Side-chain changes in a minibinder against a DUF4738 protein

The target is a DUF4738 domain-containing protein from Flavobacteriaceae.

Target sequence: MKQILSILSCLALLFLSSCDQRSSEKERLENAISEFNQKQTVLETQTFYPETYTEIKTDSIISDTFKVSISNYSNMQKTIVLNEKPSVKTEASKAHRVFESDVLVAVQNKVIFEGHFSAVDFKNNNTSEFWKDATLEHIWVNQDQSDETQLLLGVSIVNPKSKAYKYYEMRIDHFGKQSIQLIEETS

Starting minibinder sequence: EIESLVEFFQDPKLARLFMDYAKEDIDSQDLSEKEIKKKVNNYILFAIFVISLLPSDEERLKAYQILKEAIEELGDERFKNLLMYAKKMIKELQ

Structure prediction before any mutation:
């Protein structure tokens, strides 16, 4: 009788310990997610553009010479806050995610240019207010004006708070020499 | 407290528990497609935040690899954008 109760007690303790460990890890996760959600809710109801991770890849072949791969994607850890003081309590805060681009160019299967770009790479020494809240929008191939000697890439940079923009042209020759020129901007 | 959760992305069993929890949370409710996407995005932000607490690029790389495998094992296409992000981070941290 006492020996059987002792064995049952040991078995019960073993079961409780096993279930408690799994339950403890799930409970830790639930509490952490709840804490994270409360911090997000306290910061406010916020909407993002884009809402989730976005990646758009394009591959192009220009004049049988340039093989171009461009990836435009959102940085999930950087945003531009659009309305710091909502006009009414029910108005959601809005944020624009920062974008970045990777560019890879090959000629005859040899990589001649590889670059990672964000808005700051086009700022140069410009100190205008535009750059305080600027993000890359995207980079694309100008197929109409590219030829076998020069690859032309369009670069769009925007300030989503002011809605101003700057367009650059990036020229890459078949040796990978790069030049950048401002083409157009909001007046 | 949240800081103590980095191990959820350092142990494949705990990363699987995280993904199972996220799936169960979504499946247990009558959610619209928009509401599901919003919840999935919040789980993405949680994972990014916790992994960012790891002190080195080597540890972050391993964490994203573990997360990627947990998402692939789950096989739920609703987490496709999280999978895409994990793959991007693995490429950047290598």
């Amino acid at each position: 009788m006492k020996q059987i109760l002792s064995i049952l007690s040991c078995l019960a303790l073993l079961f409780l310990s096993s279930c408690d460990q799994r339950s403890s890890e799930k409970e830790r996760l639930e509490n952490a997610i709840s804490e994270f959600n409360q911090k997000q809710t306290v910061l406010e109801t916020q909407t993002f553009y884009p809402e989730t991770y976005t990646e758009i890849k394009t591959d192009s072949i220009i004049s049988d010479t340039f093989k171009v791969s461009i990836s435009n994607y959102s940085n999930m850890q950087k945003t531009i806050v659009l309305n710091e003081k909502p006009s009414v309590k029910t108005e959601a805060s809005k944020a624009h995610r920062v974008f970045e681009s990777d560019v890879l160019v090959a000629v005859q299967n040899k990589v001649i240019f590889e670059g990672h770009f964000s808005a700051v790479d086009f700022k140069n020494n410009n100190t205008s207010e535009f750059w305080k809240d600027a993000t890359l929008e995207h980079i694309w191939v100008n197929q109409d004006q590219s030829d076998e000697t020069q690859l032309l890439l369009g670069v769009s940079i925007v300030n989503p708070k002011s809605k101003a923009y700057k367009y650059y042209e990036m020229r890459i020759d078949h040796f990978g020499k790069q030049s950048i020129q401002l083409i157009e901007e909001t007046s | 407290e949240i800081e103590s959760l980095v191990e959820f992305f350092q142990d494949p069993k705990l990363a699987r528990l995280f993904m199972d929890y996220a799936k169960e949370d979504i499946d247990s409710q009558d959610l619209s497609e928009k509401e599901i996407k919003k919840k999935v995005n919040n789980y993405i932000l949680f994972a990014i935040f916790v992994i960012s607490l790891l002190p080195s690029d080597e540890e972050r790389l391993k964490a994203y690899q573990i997360l990627k495998e947990a998402i692939e094992e789950l096989g739920d296409e609703r987490f496709k954008n999280l999978l895409m992000y994990a793959k991007k981070m693995i490429k950047e941290l290598q």

All structures and shifts in binding described here are computational predictions, not experimental observations.

The first variant combines Y85H and E92F in binder helix 5. Y85 rests against target Y53 and M76, while E92 hydrogen-bonds to target Y73 near the similarly charged E100. Predicted affinity falls sharply, and the starting design remains the current lead. No reliable complex emerges, and either change could be responsible.

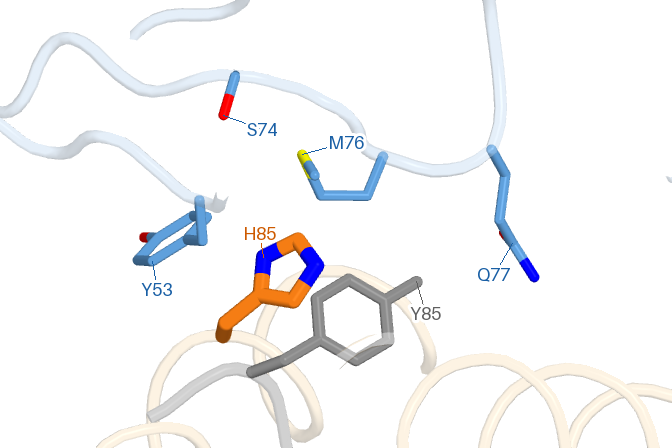
Y85H beside target Y53, M76 and Q77, with the old side chain in gray, the new one in orange and target residues in blue. Throughout, dashed lines are the polar contacts of just the one model drawn; the discussion ignores those that don't recur across predictions.

K88R, in the same helix, replaces a lysine that touches target Y53 and Y73 and forms a salt bridge with D102. This variant is far superior by the score and becomes the current lead. Arginine retains the contacts with target Y73 and D102 and adds a salt bridge to E55. Its broad guanidinium group probably suits this site because it can span both acidic strand residues.

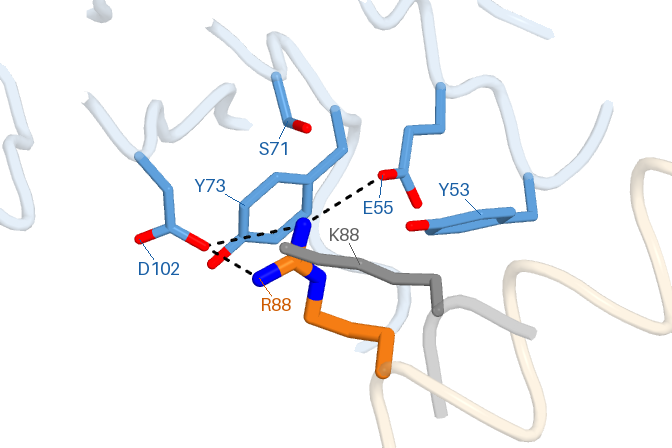
K88R among target Y53, E55, Y73 and D102.

Next, I2V and F46W are made together. Binder I2 meets A32, E35 and F36 on the target helix, and binder F46 lies against L29, A32, I33 and F36. The pair is predicted to be tolerated, without gain, and is not kept. Tryptophan has the same partners as phenylalanine, while the shorter valine makes no lasting contact.

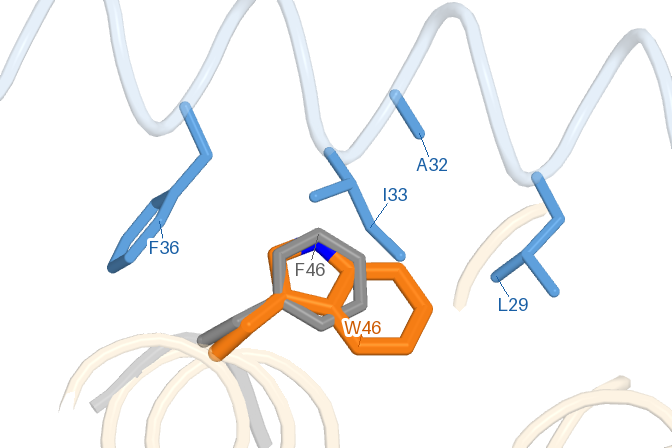
F46W against target L29, A32, I33 and F36.

Y43F and R88F alter a binder tyrosine touching target I33 and the arginine bridging target E55 and D102. Together they are predicted to be severely damaging, and both are dropped. The binder cannot be placed with confidence. Loss of the salt bridges is a plausible cause, though this variant does not separate the changes.

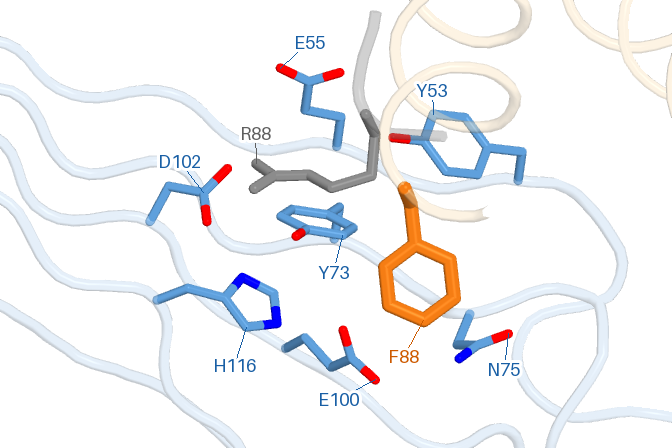
R88F with target Y53, E55, Y73 and D102.

Y85E acts alone on the binder tyrosine that, in the current lead, contacts target Y53 and M76 and hydrogen-bonds to Q77. It is predicted to diminish binding greatly and is discarded. No dependable bound arrangement results, perhaps because a carboxylate is a poor substitute for a ring against aromatic and nonpolar neighbours.

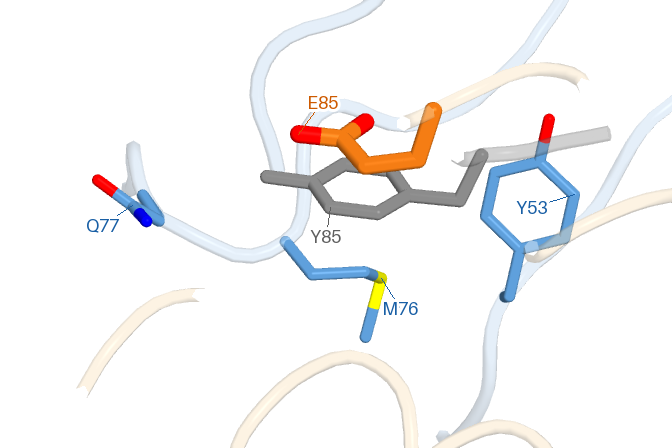
Y85E near target Y53, M76 and Q77.

In binder helix 1, L5F enlarges a leucine lying against target L29 and A32. Predicted affinity is essentially unchanged, so the current lead stands. Phenylalanine keeps only the A32 contact, and binder F46 loses touch with target L29, suggesting that extra bulk adds no useful packing here.

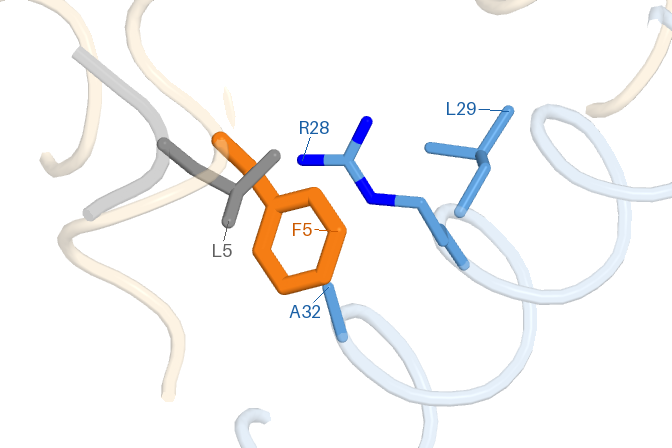
L5F alongside target R28, L29 and A32.

R88W substitutes tryptophan for the binder arginine that sits against target Y73 and pairs with E55 and D102. The result is far inferior by the score and is rejected. There is no trustworthy complex to inspect, but this single change suggests that a large aromatic surface cannot replace positive charge beside the target's acids.

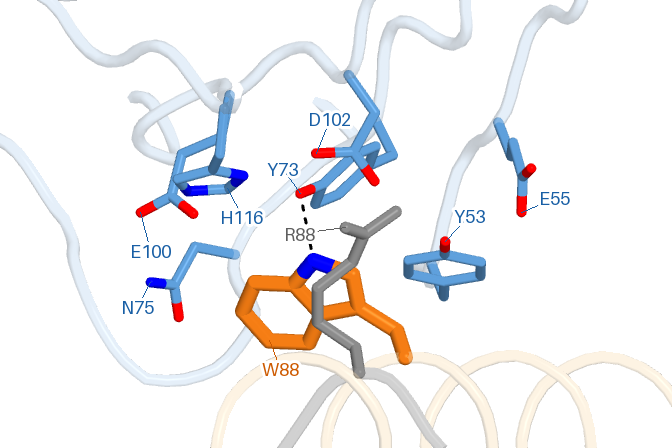
R88W amid target Y53, E55, Y73 and D102.

L5A shortens the binder leucine that contacts target L29 and A32. It is predicted to boost binding and joins K88R in the current lead. Alanine only grazes target A32. Binder F8 gains contact with target R28, while binder S4 loses its backbone hydrogen bond to that residue and binder Y43 leaves target I33. A small side chain may let the helices settle more favorably, although the contacts alone do not explain the gain.

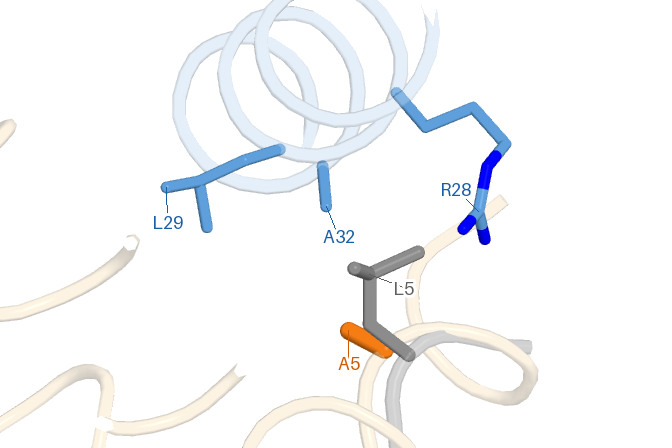
L5A facing target R28, L29 and A32.

At the binder's N-terminus, E1S replaces a glutamate that only brushes target A32 and E35. Predicted affinity holds steady, and the change is not carried forward. Serine is equally peripheral, which probably explains why removing the charge matters so little.

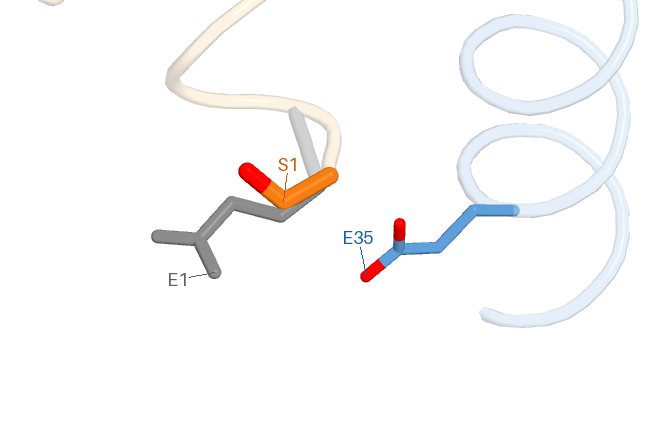
E1S near target E35.

The next variant pairs I48G in binder helix 3 with E92N in helix 5. I48 leans on target M76, and E92 lies close to the negative charge of target E100. The combination is predicted to be advantageous, and both changes enter the current lead. Glycine scarcely reaches target Q77, while asparagine hydrogen-bonds to target Y73. Binder K38 gains a salt bridge to target E51, and binder N41 gains hydrogen bonds to the target backbone at E51 and Y53. Relief of charge repulsion and a reseating of helix 3 are both plausible, so neither change can take sole credit.

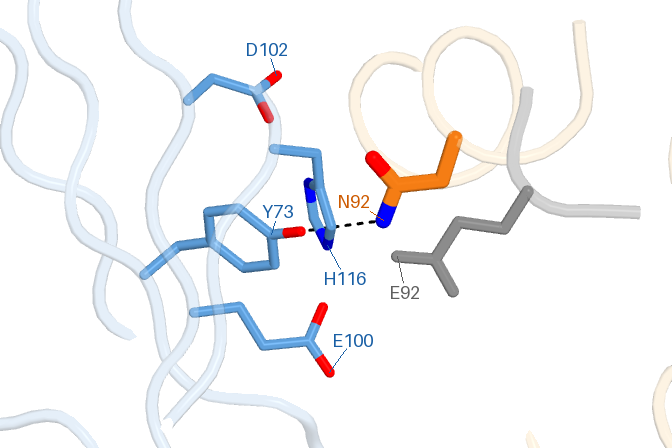
E92N with target Y73, E100, D102 and H116.

E7D trims a methylene from the binder glutamate that forms a salt bridge with target R28. By the score it is level with the current lead, which is retained. Aspartate makes the same bridge, so either length of acid appears to serve.

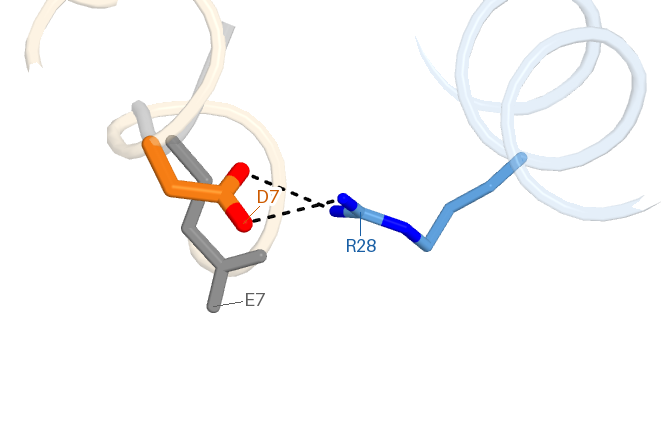
E7D opposite target R28.

I2K and L14N make two hydrophobic binder positions polar. I2 now contacts target E35, F36 and K39, with a backbone hydrogen bond to E35, and L14 lies against target E25. Predicted affinity falls, and the pair is set aside. Lysine finds no stable partner, asparagine hardly reaches E25, and the salt bridges from binder E7 and K38 disappear. Reduced nonpolar packing may loosen the hold on the target helix, though each change's share is unknown.

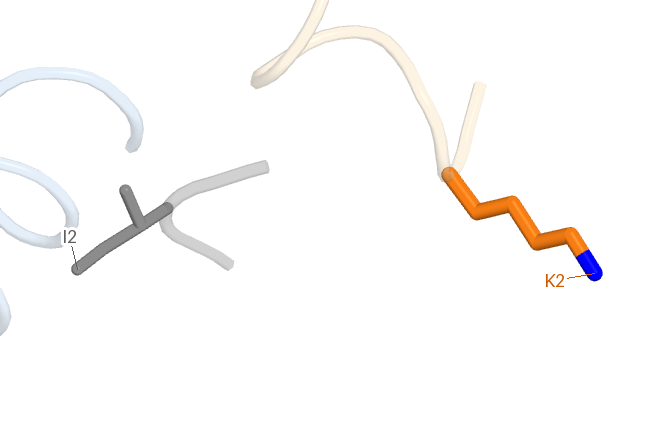
I2K, with the old binder overlaid on the new pose and no target residue close enough to draw.

K38R and N81D modify the binder lysine paired with target E51 and the binder asparagine hydrogen-bonded to the backbone of target Y53. Predicted binding stays about the same, and neither is adopted. Arginine keeps the salt bridge and also lies against E51, aspartate loses the hydrogen bond, and binder I44 comes into contact with target Y53. These gains and losses may offset each other.

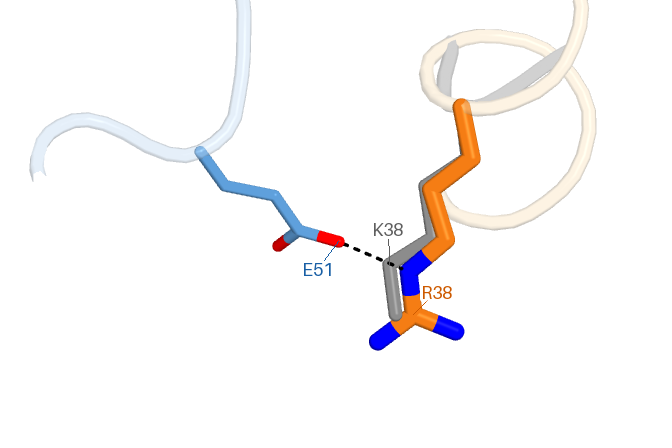
K38R beside target E51.

K38H places histidine at the same binder site, where lysine pairs with target E51. The change is predicted to be neutral, leaving the current lead in place. Histidine hydrogen-bonds to E51, suggesting that a polar contact suffices here without a full salt bridge.

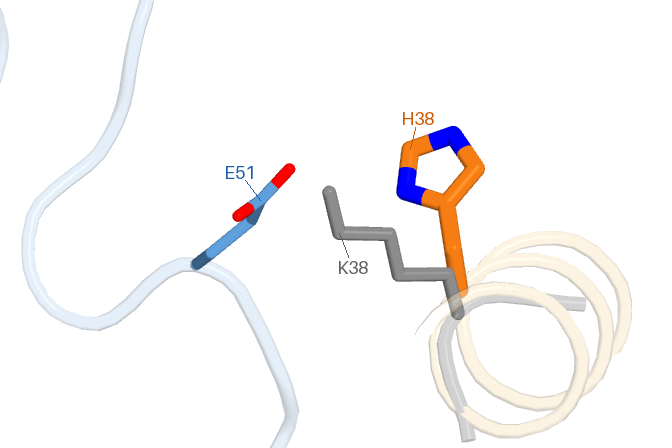
K38H next to target E51.

In binder helix 2, Y21H exchanges a tyrosine that covers target L29, E30 and I33. Predicted affinity hardly moves, and tyrosine is kept. The smaller ring reaches the same residues, which may explain the tolerance, although binder F8 and F46 lose contact with target R28 and L29, respectively.

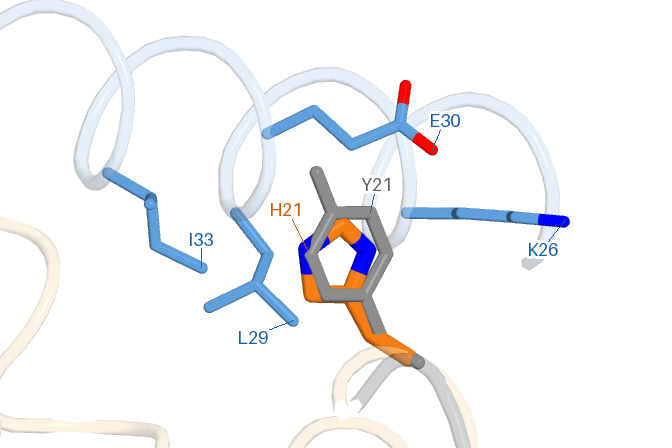
Y21H over target K26, L29, E30 and I33.

Y85M puts a flexible, nonpolar chain in place of the binder tyrosine that meets target Y53 and M76 and hydrogen-bonds to Q77. Predicted affinity falls steeply, so the current lead stays. Methionine retains only the Y53 contact. Binder N41 and N81 also lose their hydrogen bonds to that residue's backbone, and binder K38 loses its salt bridge. Hydrophobicity alone thus seems insufficient, and the rigid ring with its hydroxyl may position the surrounding interface.

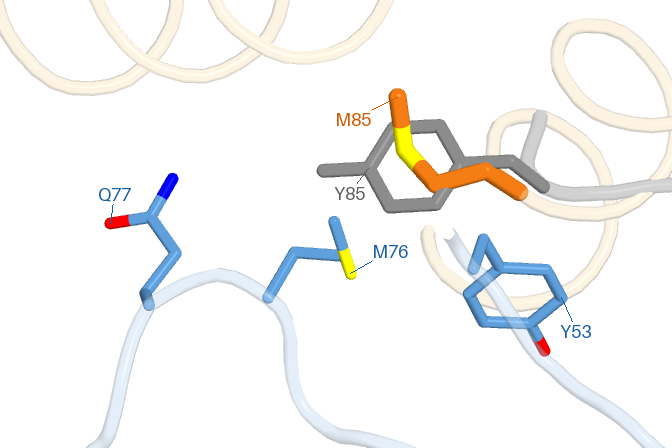
Y85M among target Y53, M76 and Q77.

The best design overall carries L5A, I48G, K88R and E92N. It is far superior to the start by the score, and its interface is predicted with confidence.

Final minibinder sequence: EIESAVEFFQDPKLARLFMDYAKEDIDSQDLSEKEIKKKVNNYILFAGFVISLLPSDEERLKAYQILKEAIEELGDERFKNLLMYAKRMIKNLQ

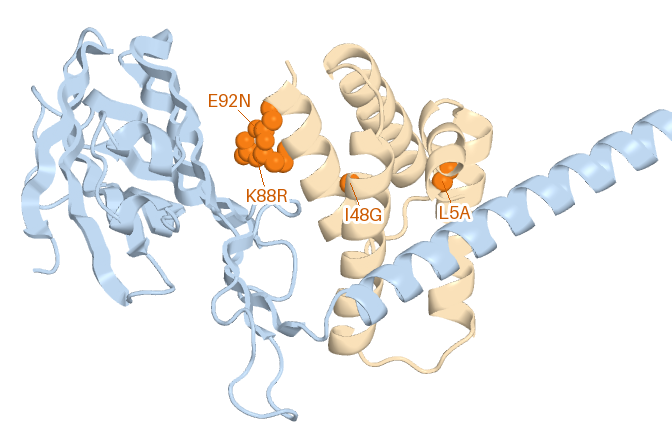
The whole final complex, with the target in pale blue, the binder in pale orange and side chains that differ from the start as orange spheres.

The predictions favor a binder anchored by positions 85 and 88. Position 85 calls for tyrosine against target Y53, M76 and Q77, and position 88 for arginine spanning target E55 and D102. A neutral asparagine at 92, hydrogen-bonded to target Y73, is favored in combination with glycine at 48. Along the target helix, binder I2, F8, F18, Y21, L45, F46 and F49 cover the nonpolar face formed by L29, A32, I33 and F36, while binder position 5 does best with a small alanine. There is more latitude in the flanking polar contacts, where either acid at binder position 7 serves target R28, and lysine, arginine or histidine at 38 serves target E51. The predictions argue against replacing the tyrosine at 85, putting an uncharged aromatic at 88, or making positions 2 and 14 polar together.